# Shaping a minibinder against an archaeal arsenate reductase

An arginine projects from a helix of this archaeal arsenate reductase (glutaredoxin), with small and hydrophobic residues farther along the helix and charged loops nearby. A 78-residue minibinder is modelled against this site, using two helices and an acidic tail.

Target: MAVLYHNPRCSKSRQALALLTASGNDFSQVLYLRSGLSKSTIIDLIARLKGEVSDLVRTGENEFKQSSISPRELGDAEVVCELIQQHPILLQRPLFDDGISVYIGRPPENILTSSFFIQG

Starting binder: SNELQALLIREMLKFIEFIERAKKKGDIERIFKIIRAFIKRLIELYKKSGDKKLYERFARAFLEYLAEVLFDDGDDDE

Folding the sequences together gives this model.
Amino acid sequence: MAVLYHNPRCSKSRQALALLTASGNDFSQVLYLRSGLSKSTIIDLIARLKGEVSDLVRTGENEFKQSSISPRELGDAEVVCELIQQHPILLQRPLFDDGISVYIGRPPENILTSSFFIQG
Amino acid sequence: SNELQALLIREMLKFIEFIERAKKKGDIERIFKIIRAFIKRLIELYKKSGDKKLYERFARAFLEYLAEVLFDDGDDDE
């Protein structure tokens, strides 16, 4: 099942939602700021991410700045997983999991390379 | 039809970007003008293609987008 990790207050996340809805294919939404994210979910997302694991962390957020973690440590998947589990706001968004690969939609057009859009 | 879908995606993203900019300025009148322009564009493309299902998908996508943007009264969380 394809999944959008969605923040409705984020313009890029709203744009990704519109693209996915327009595709006509089924997907679900996770409002991760409400539900949080389990460690096992974050590990699986990292393992299938198109891009660098460090790209998953929003380093401009106060929660990152107040951590003892330096940006250099964000190459370590265990560090990133712990940060995001403790502080879901740190997850980069929009994040789209097509069931095979995981895409960061910045810009939102990046998700269009997914096989989710290629198949009718 | 794949070319038409790709065109509609890029058109919708363009109009959504205009709406997001207008929202940041609090320009509600501009938002509605952009909505009307996109709906007109969607209808033009539907008349050329005759593909009712494609039109319905994009109309639904745009309406769902509007529901989130028009009822969000907080700061845009980049």
């Amino acid at each position: 099942m394809a999944v959008l990790y969605h923040n409705p207050r984020c313009s890029k996340s709203r744009q990704a939602l519109a693209l996915l809805t327009a595709s006509g294919n089924d997907f679900s939404q996770v409002l991760y700021l409400r539900s949080g994210l389990s460690k096992s979910t974050i590990i699986d997302l990292i393992a299938r991410l198109k891009g660098e694991v460090s790209d998953l962390v929003r380093t401009g957020e106060n929660e990152f700045k107040q951590s003892s973690i330096s940006p250099r440590e964000l190459g370590d998947a265990e560090v990133v997983c712990e940060l995001i589990q403790q502080h879901p706001i740190l997850l980069q968004r929009p994040l789209f999991d097509d069931g095979i690969s995981v895409y960061i939609g910045r810009p939102p057009e990046n998700i269009l390379t997914s096989s989710f859009f290629i198949q009718g | 039809s794949n070319e038409l879908q790709a065109l509609l995606i890029r058109e919708m993203l363009k109009f959504i970007e205009f709406i997001e900019r207008a929202k940041k300025k609090g320009d509600i009148e501009r938002i509605f003008k952009i909505i009307r322009a996109f709906i007109k564009r969607l209808i033009e493309l539907y008349k050329k293609s005759g593909d009712k299902k494609l039109y319905e998908r994009f109309a639904r996508a745009f309406l769902e987008y509007l529901a989130e943007v028009l009822f969000d009264d907080g700061d845009d969380d980049e």

Structures and outcomes alike are computational calls, drawn from a model's scoring of the predicted interface rather than from measurement. Every substitution is in the binder, and each variant is compared with the current lead, initially the starting design.

## Around the target's R14

What does E20D + E68L do? In the first helix, E20 forms a salt bridge with target R14 and touches S11. In the third, E68 hydrogen-bonds to target H6 and rests against P8 and R14.

Result: The variant is inferior by the score. D20 keeps the bridge and adds a hydrogen bond to target Q15, but L68 retains only R14, and binder D76 leaves target S11. Either substitution could be responsible.

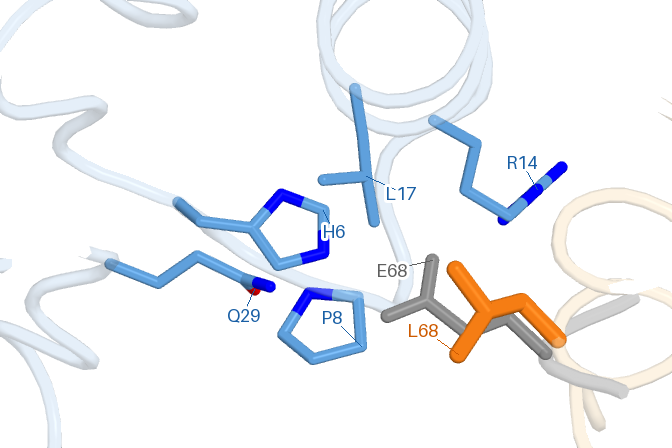
E68L near target H6, P8 and R14, with the old side chain gray, the new one orange and target residues blue. Each close-up shows one of several predicted models, with close polar atoms joined by dashes; the text follows the consensus of the predictions, so the two can differ.

How does Y65E fare? This third-helix tyrosine lies against target R14.

Result: Predicted binding is greatly impaired, and the model finds no reliable placement. Glutamate offers a complementary charge, but the ring's broad surface probably matters more.

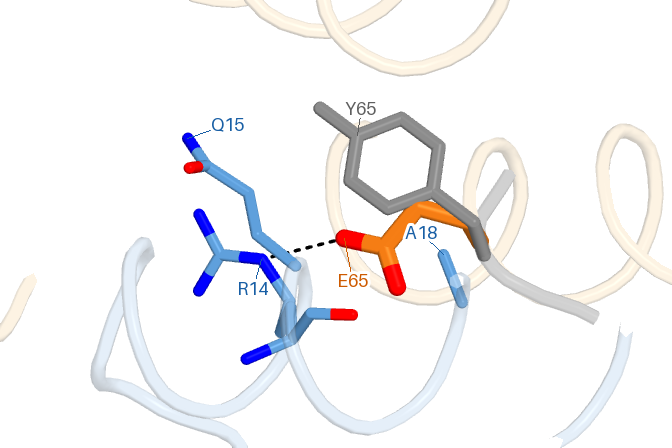
Y65E beside target R14, Q15 and A18.

What about E20N? It puts a shorter, neutral amide in place of the glutamate paired with target R14.

Result: By the model, the variant is far less likely to bind, and its pose is uncertain. Losing the salt bridge is a plausible cause.

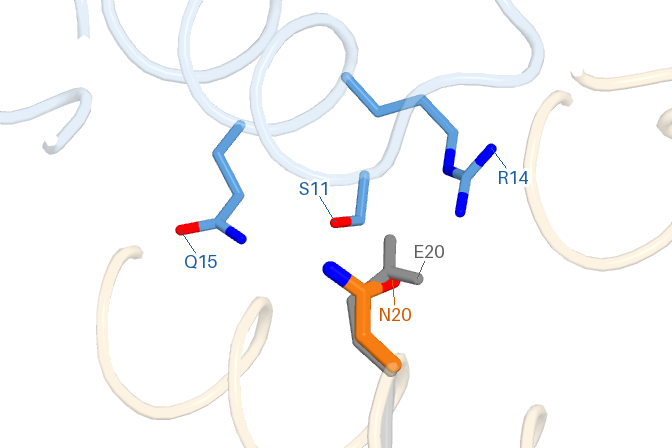
E20N, laid onto the earlier design's pose, with target S11, R14 and Q15.

What happens with D76Y? In the tail, D76 hydrogen-bonds to target S11 and pairs with R14.

Result: The score is essentially unchanged. Tyrosine only grazes S11, suggesting that the aspartate's bonds are dispensable.

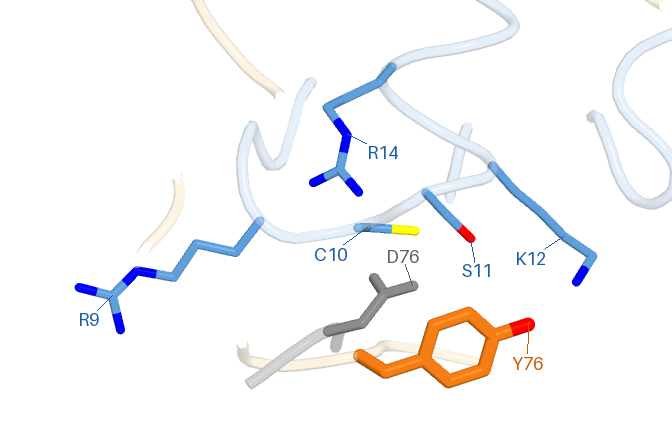
D76Y near target S11, K12 and R14.

How does E20A + A61R compare? E20 supplies the bridge to target R14, while A61, in the third helix, nestles against target T21 and A22.

Result: This variant is far inferior by the score, with no dependable pose. The missing acid could suffice to explain it, though arginine may also crowd its neighbors.

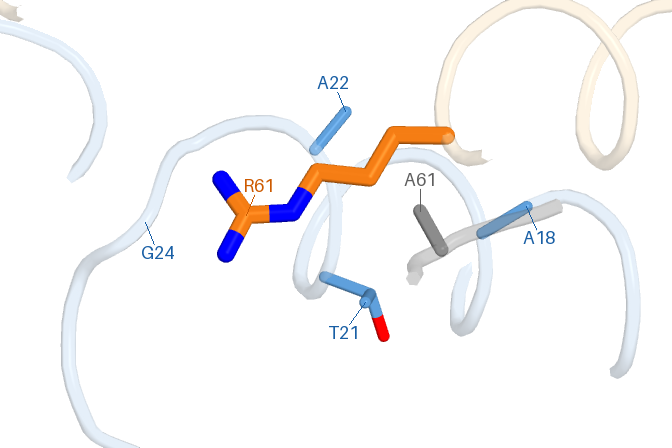
A61R facing target A18, T21 and A22.

## The target's E109, P8 and Q15

What does E17K change? In the first helix, E17 sits near another negative charge, target E109.

Result: The substitution is predicted to improve binding and joins the current lead. K17 forms a salt bridge with E109 and a hydrogen bond with target Q15. Turning repulsion into attraction likely explains the gain.

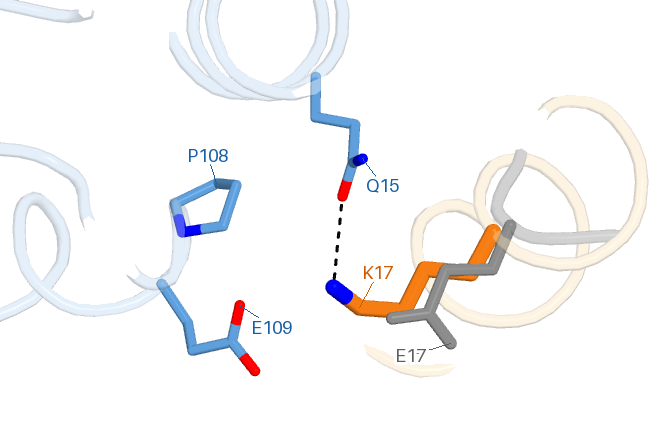
E17K with target Q15, P108 and E109.

What follows from D72V? In the current lead, this tail aspartate rests against target R9.

Result: The variant is superior by the score and is carried forward. V72 touches target P8 as well as R9, and binder Y65 now reaches target A18. Valine probably suits the nonpolar proline ring and the hydrocarbon stretch of arginine.

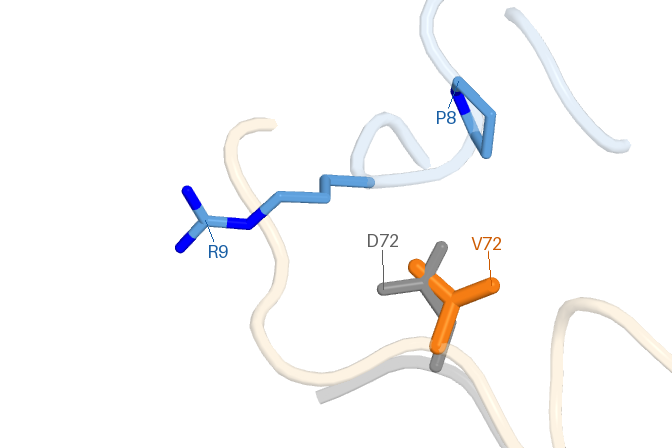
D72V beside target P8 and R9.

What is the effect of I16Q? This first-helix isoleucine leans on target Q15.

Result: Predicted binding holds about level, so I16 stays. Glutamine keeps that contact, though nearby hydrogen bonds from binder K17 and E20 disappear.

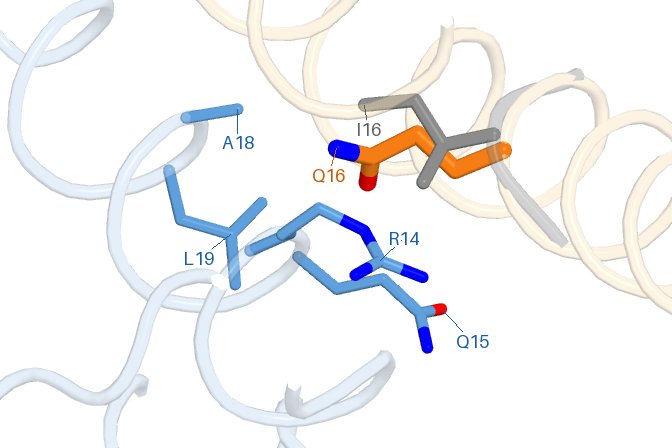
I16Q near target Q15, A18 and L19.

## The third helix against the target's helix

How does A61G + E68L perform? A61 contacts target T21 and A22, and E68 meets target H6, P8 and R14.

Result: The pair is predicted to impair binding. Glycine hardly reaches the target helix, and leucine keeps P8 and R14 but loses the H6 hydrogen bond. Their separate effects are unresolved here.

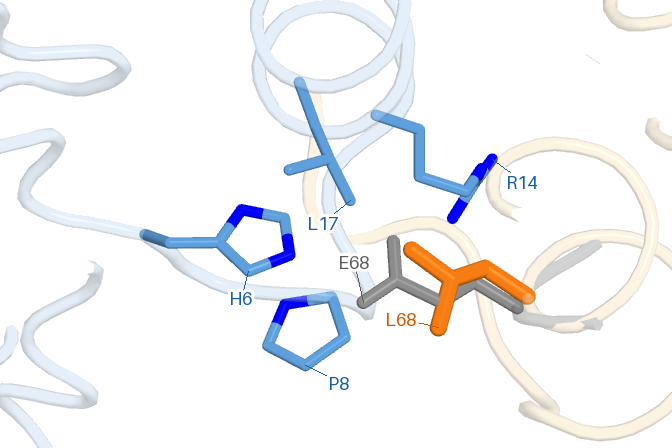
E68L with target H6, P8 and R14.

What does A61G do alone? It removes the methyl group facing target T21 and A22.

Result: The model rates it less likely to bind. G61 merely brushes target A18, T21 and A22, so lost packing or glycine's weaker helix preference may be the cause. The previous decline therefore need not involve E68L.

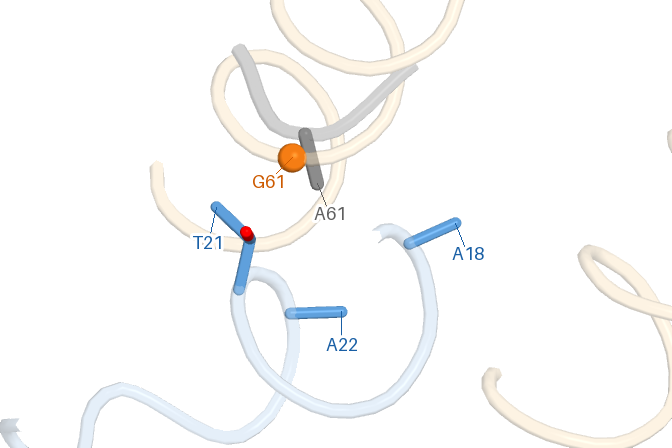
A61G opposite target A18, T21 and A22.

And Y65R? The tyrosine now lies across target R14 and A18.

Result: The score marks it as far inferior, and no convincing pose emerges. Arginine may repel R14, but since both charges fare badly here, the missing ring is the simpler explanation.

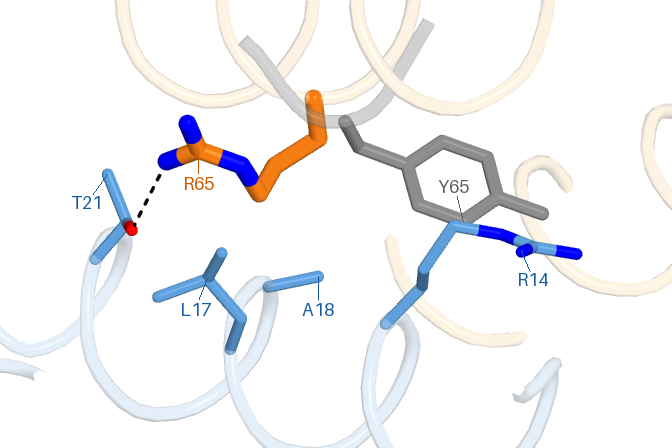
Y65R among target R14, L17, A18 and T21.

## The edges and center of the interface

What comes of E78D? The binder's terminal glutamate makes a backbone hydrogen bond with target R106.

Result: The score scarcely moves, and the current lead stands. D78 pairs with target K12 instead, apparently an even trade.

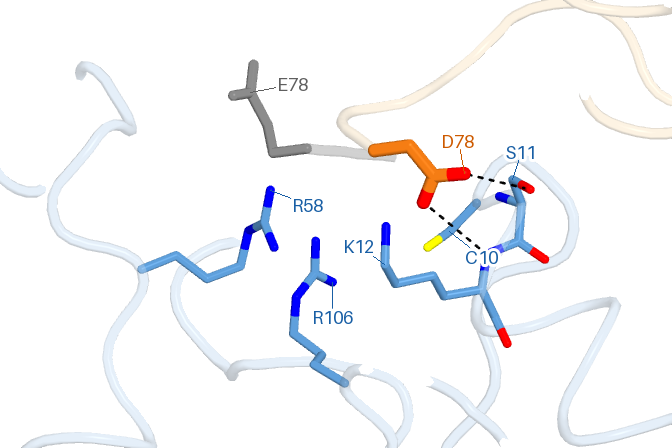
E78D near target K12, R58 and R106.

How about I9L + E78D? In the first helix, I9 touches target L112, while E78 has its backbone link to target R106.

Result: By the model, this variant is more likely to bind, and it becomes the current lead. L9 settles against target L19 and F117, and binder N2 and Q5 gain hydrogen bonds around target F117 and Q119. D78 forms salt bridges with target R58 and R106. Since E78D alone changes little, leucine's fit may be the driver, but the two could act together.

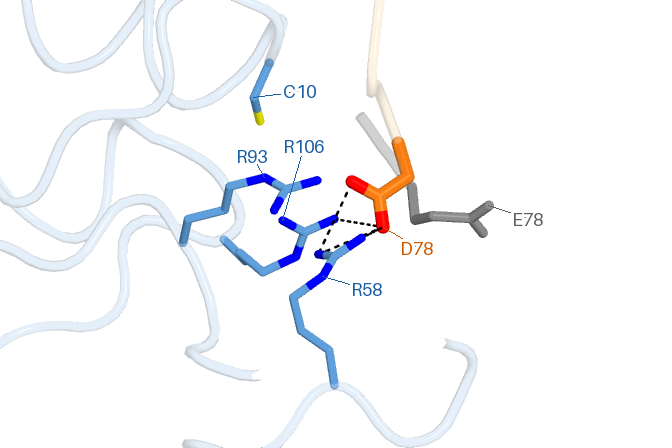
E78D with target R58, R93 and R106.

Where does I16Q + A61G land? I16 contacts target Q15, and A61 contacts target T21 and A22.

Result: It is inferior by the score. Q16 keeps its partner, while G61 makes only glancing contact. The earlier single substitutions point to glycine as the likely cause.

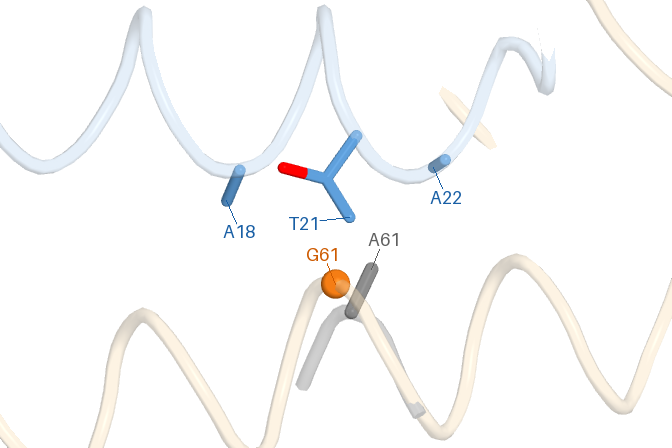
A61G near target A18, T21 and A22.

What does G74D do? This tail glycine only skims target R9.

Result: Predicted binding is about the same, so G74 remains. D74 adds a salt bridge to target R14, possibly offset by binder K23 sitting close to that same positive charge.

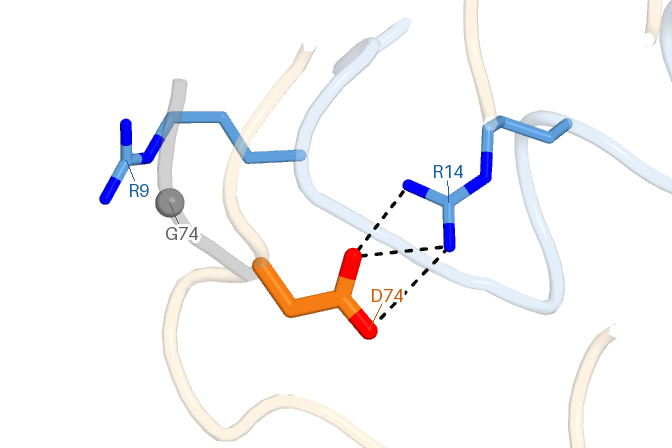
G74D beside target R9 and R14.

How does A61G behave in this current lead? Alanine still sits against target T21 and A22.

Result: It is again predicted to impair binding. The contact thins, and binder V69 loses target R14, consistent with the methyl group helping to seat the helix.

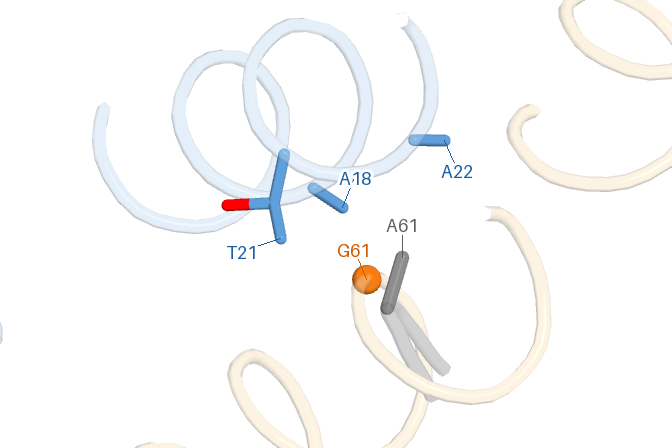
A61G across from target A18, T21 and A22.

What about R60K? This third-helix arginine has no consistent contact with the target.

Result: The score is comparable, and R60 is retained. Lysine finds no lasting partner either, which probably explains the indifference.

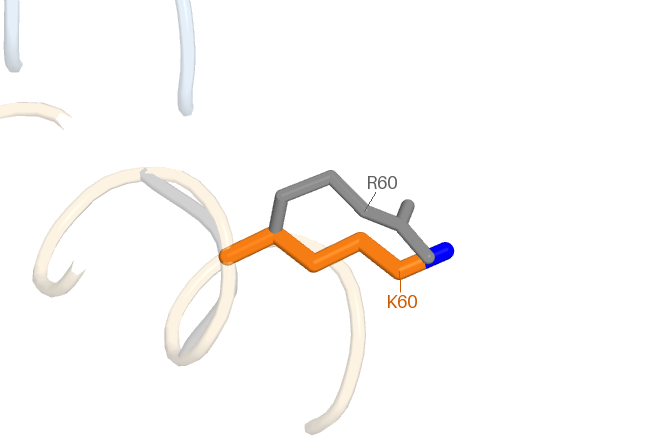
R60K, with no target residue close enough to draw.

## What this target wants

The best design carries I9L + E17K + D72V + E78D. It is far superior to the start by the score, and its interface is predicted with confidence.

Final binder: SNELQALLLREMLKFIKFIERAKKKGDIERIFKIIRAFIKRLIELYKKSGDKKLYERFARAFLEYLAEVLFVDGDDDD

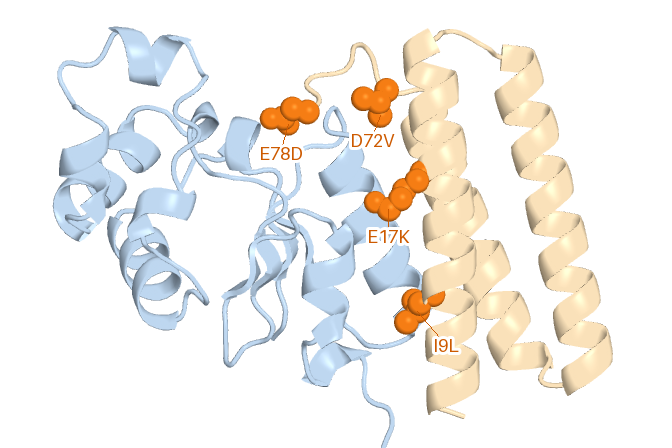
The whole final complex, with the target pale blue, the binder pale orange and side chains that differ from the start as orange spheres.

The predictions favor surrounding target R14 with an acid at binder position 20 and an aromatic ring at 65, where tyrosine also covers target A18. Position 61 suits alanine, snug against target T21 and A22. Glutamate at 68 keeps a hydrogen bond to target H6, though its value is never isolated.

The modelled gains come from a positive charge at binder position 17 opposite target E109, and a small hydrophobic side chain at 72 against target P8 and R9. Leucine at 9, against target L19 and F117, is favored together with aspartate at 78, near target R58 and R106.

Binder positions 16, 60, 74 and 76 tolerate the substitutions tried, and an added salt bridge does not guarantee a predicted gain. The model argues against neutralizing position 20, replacing the ring at 65 with a charged side chain, putting glycine at 61, or leaving an acid facing target E109.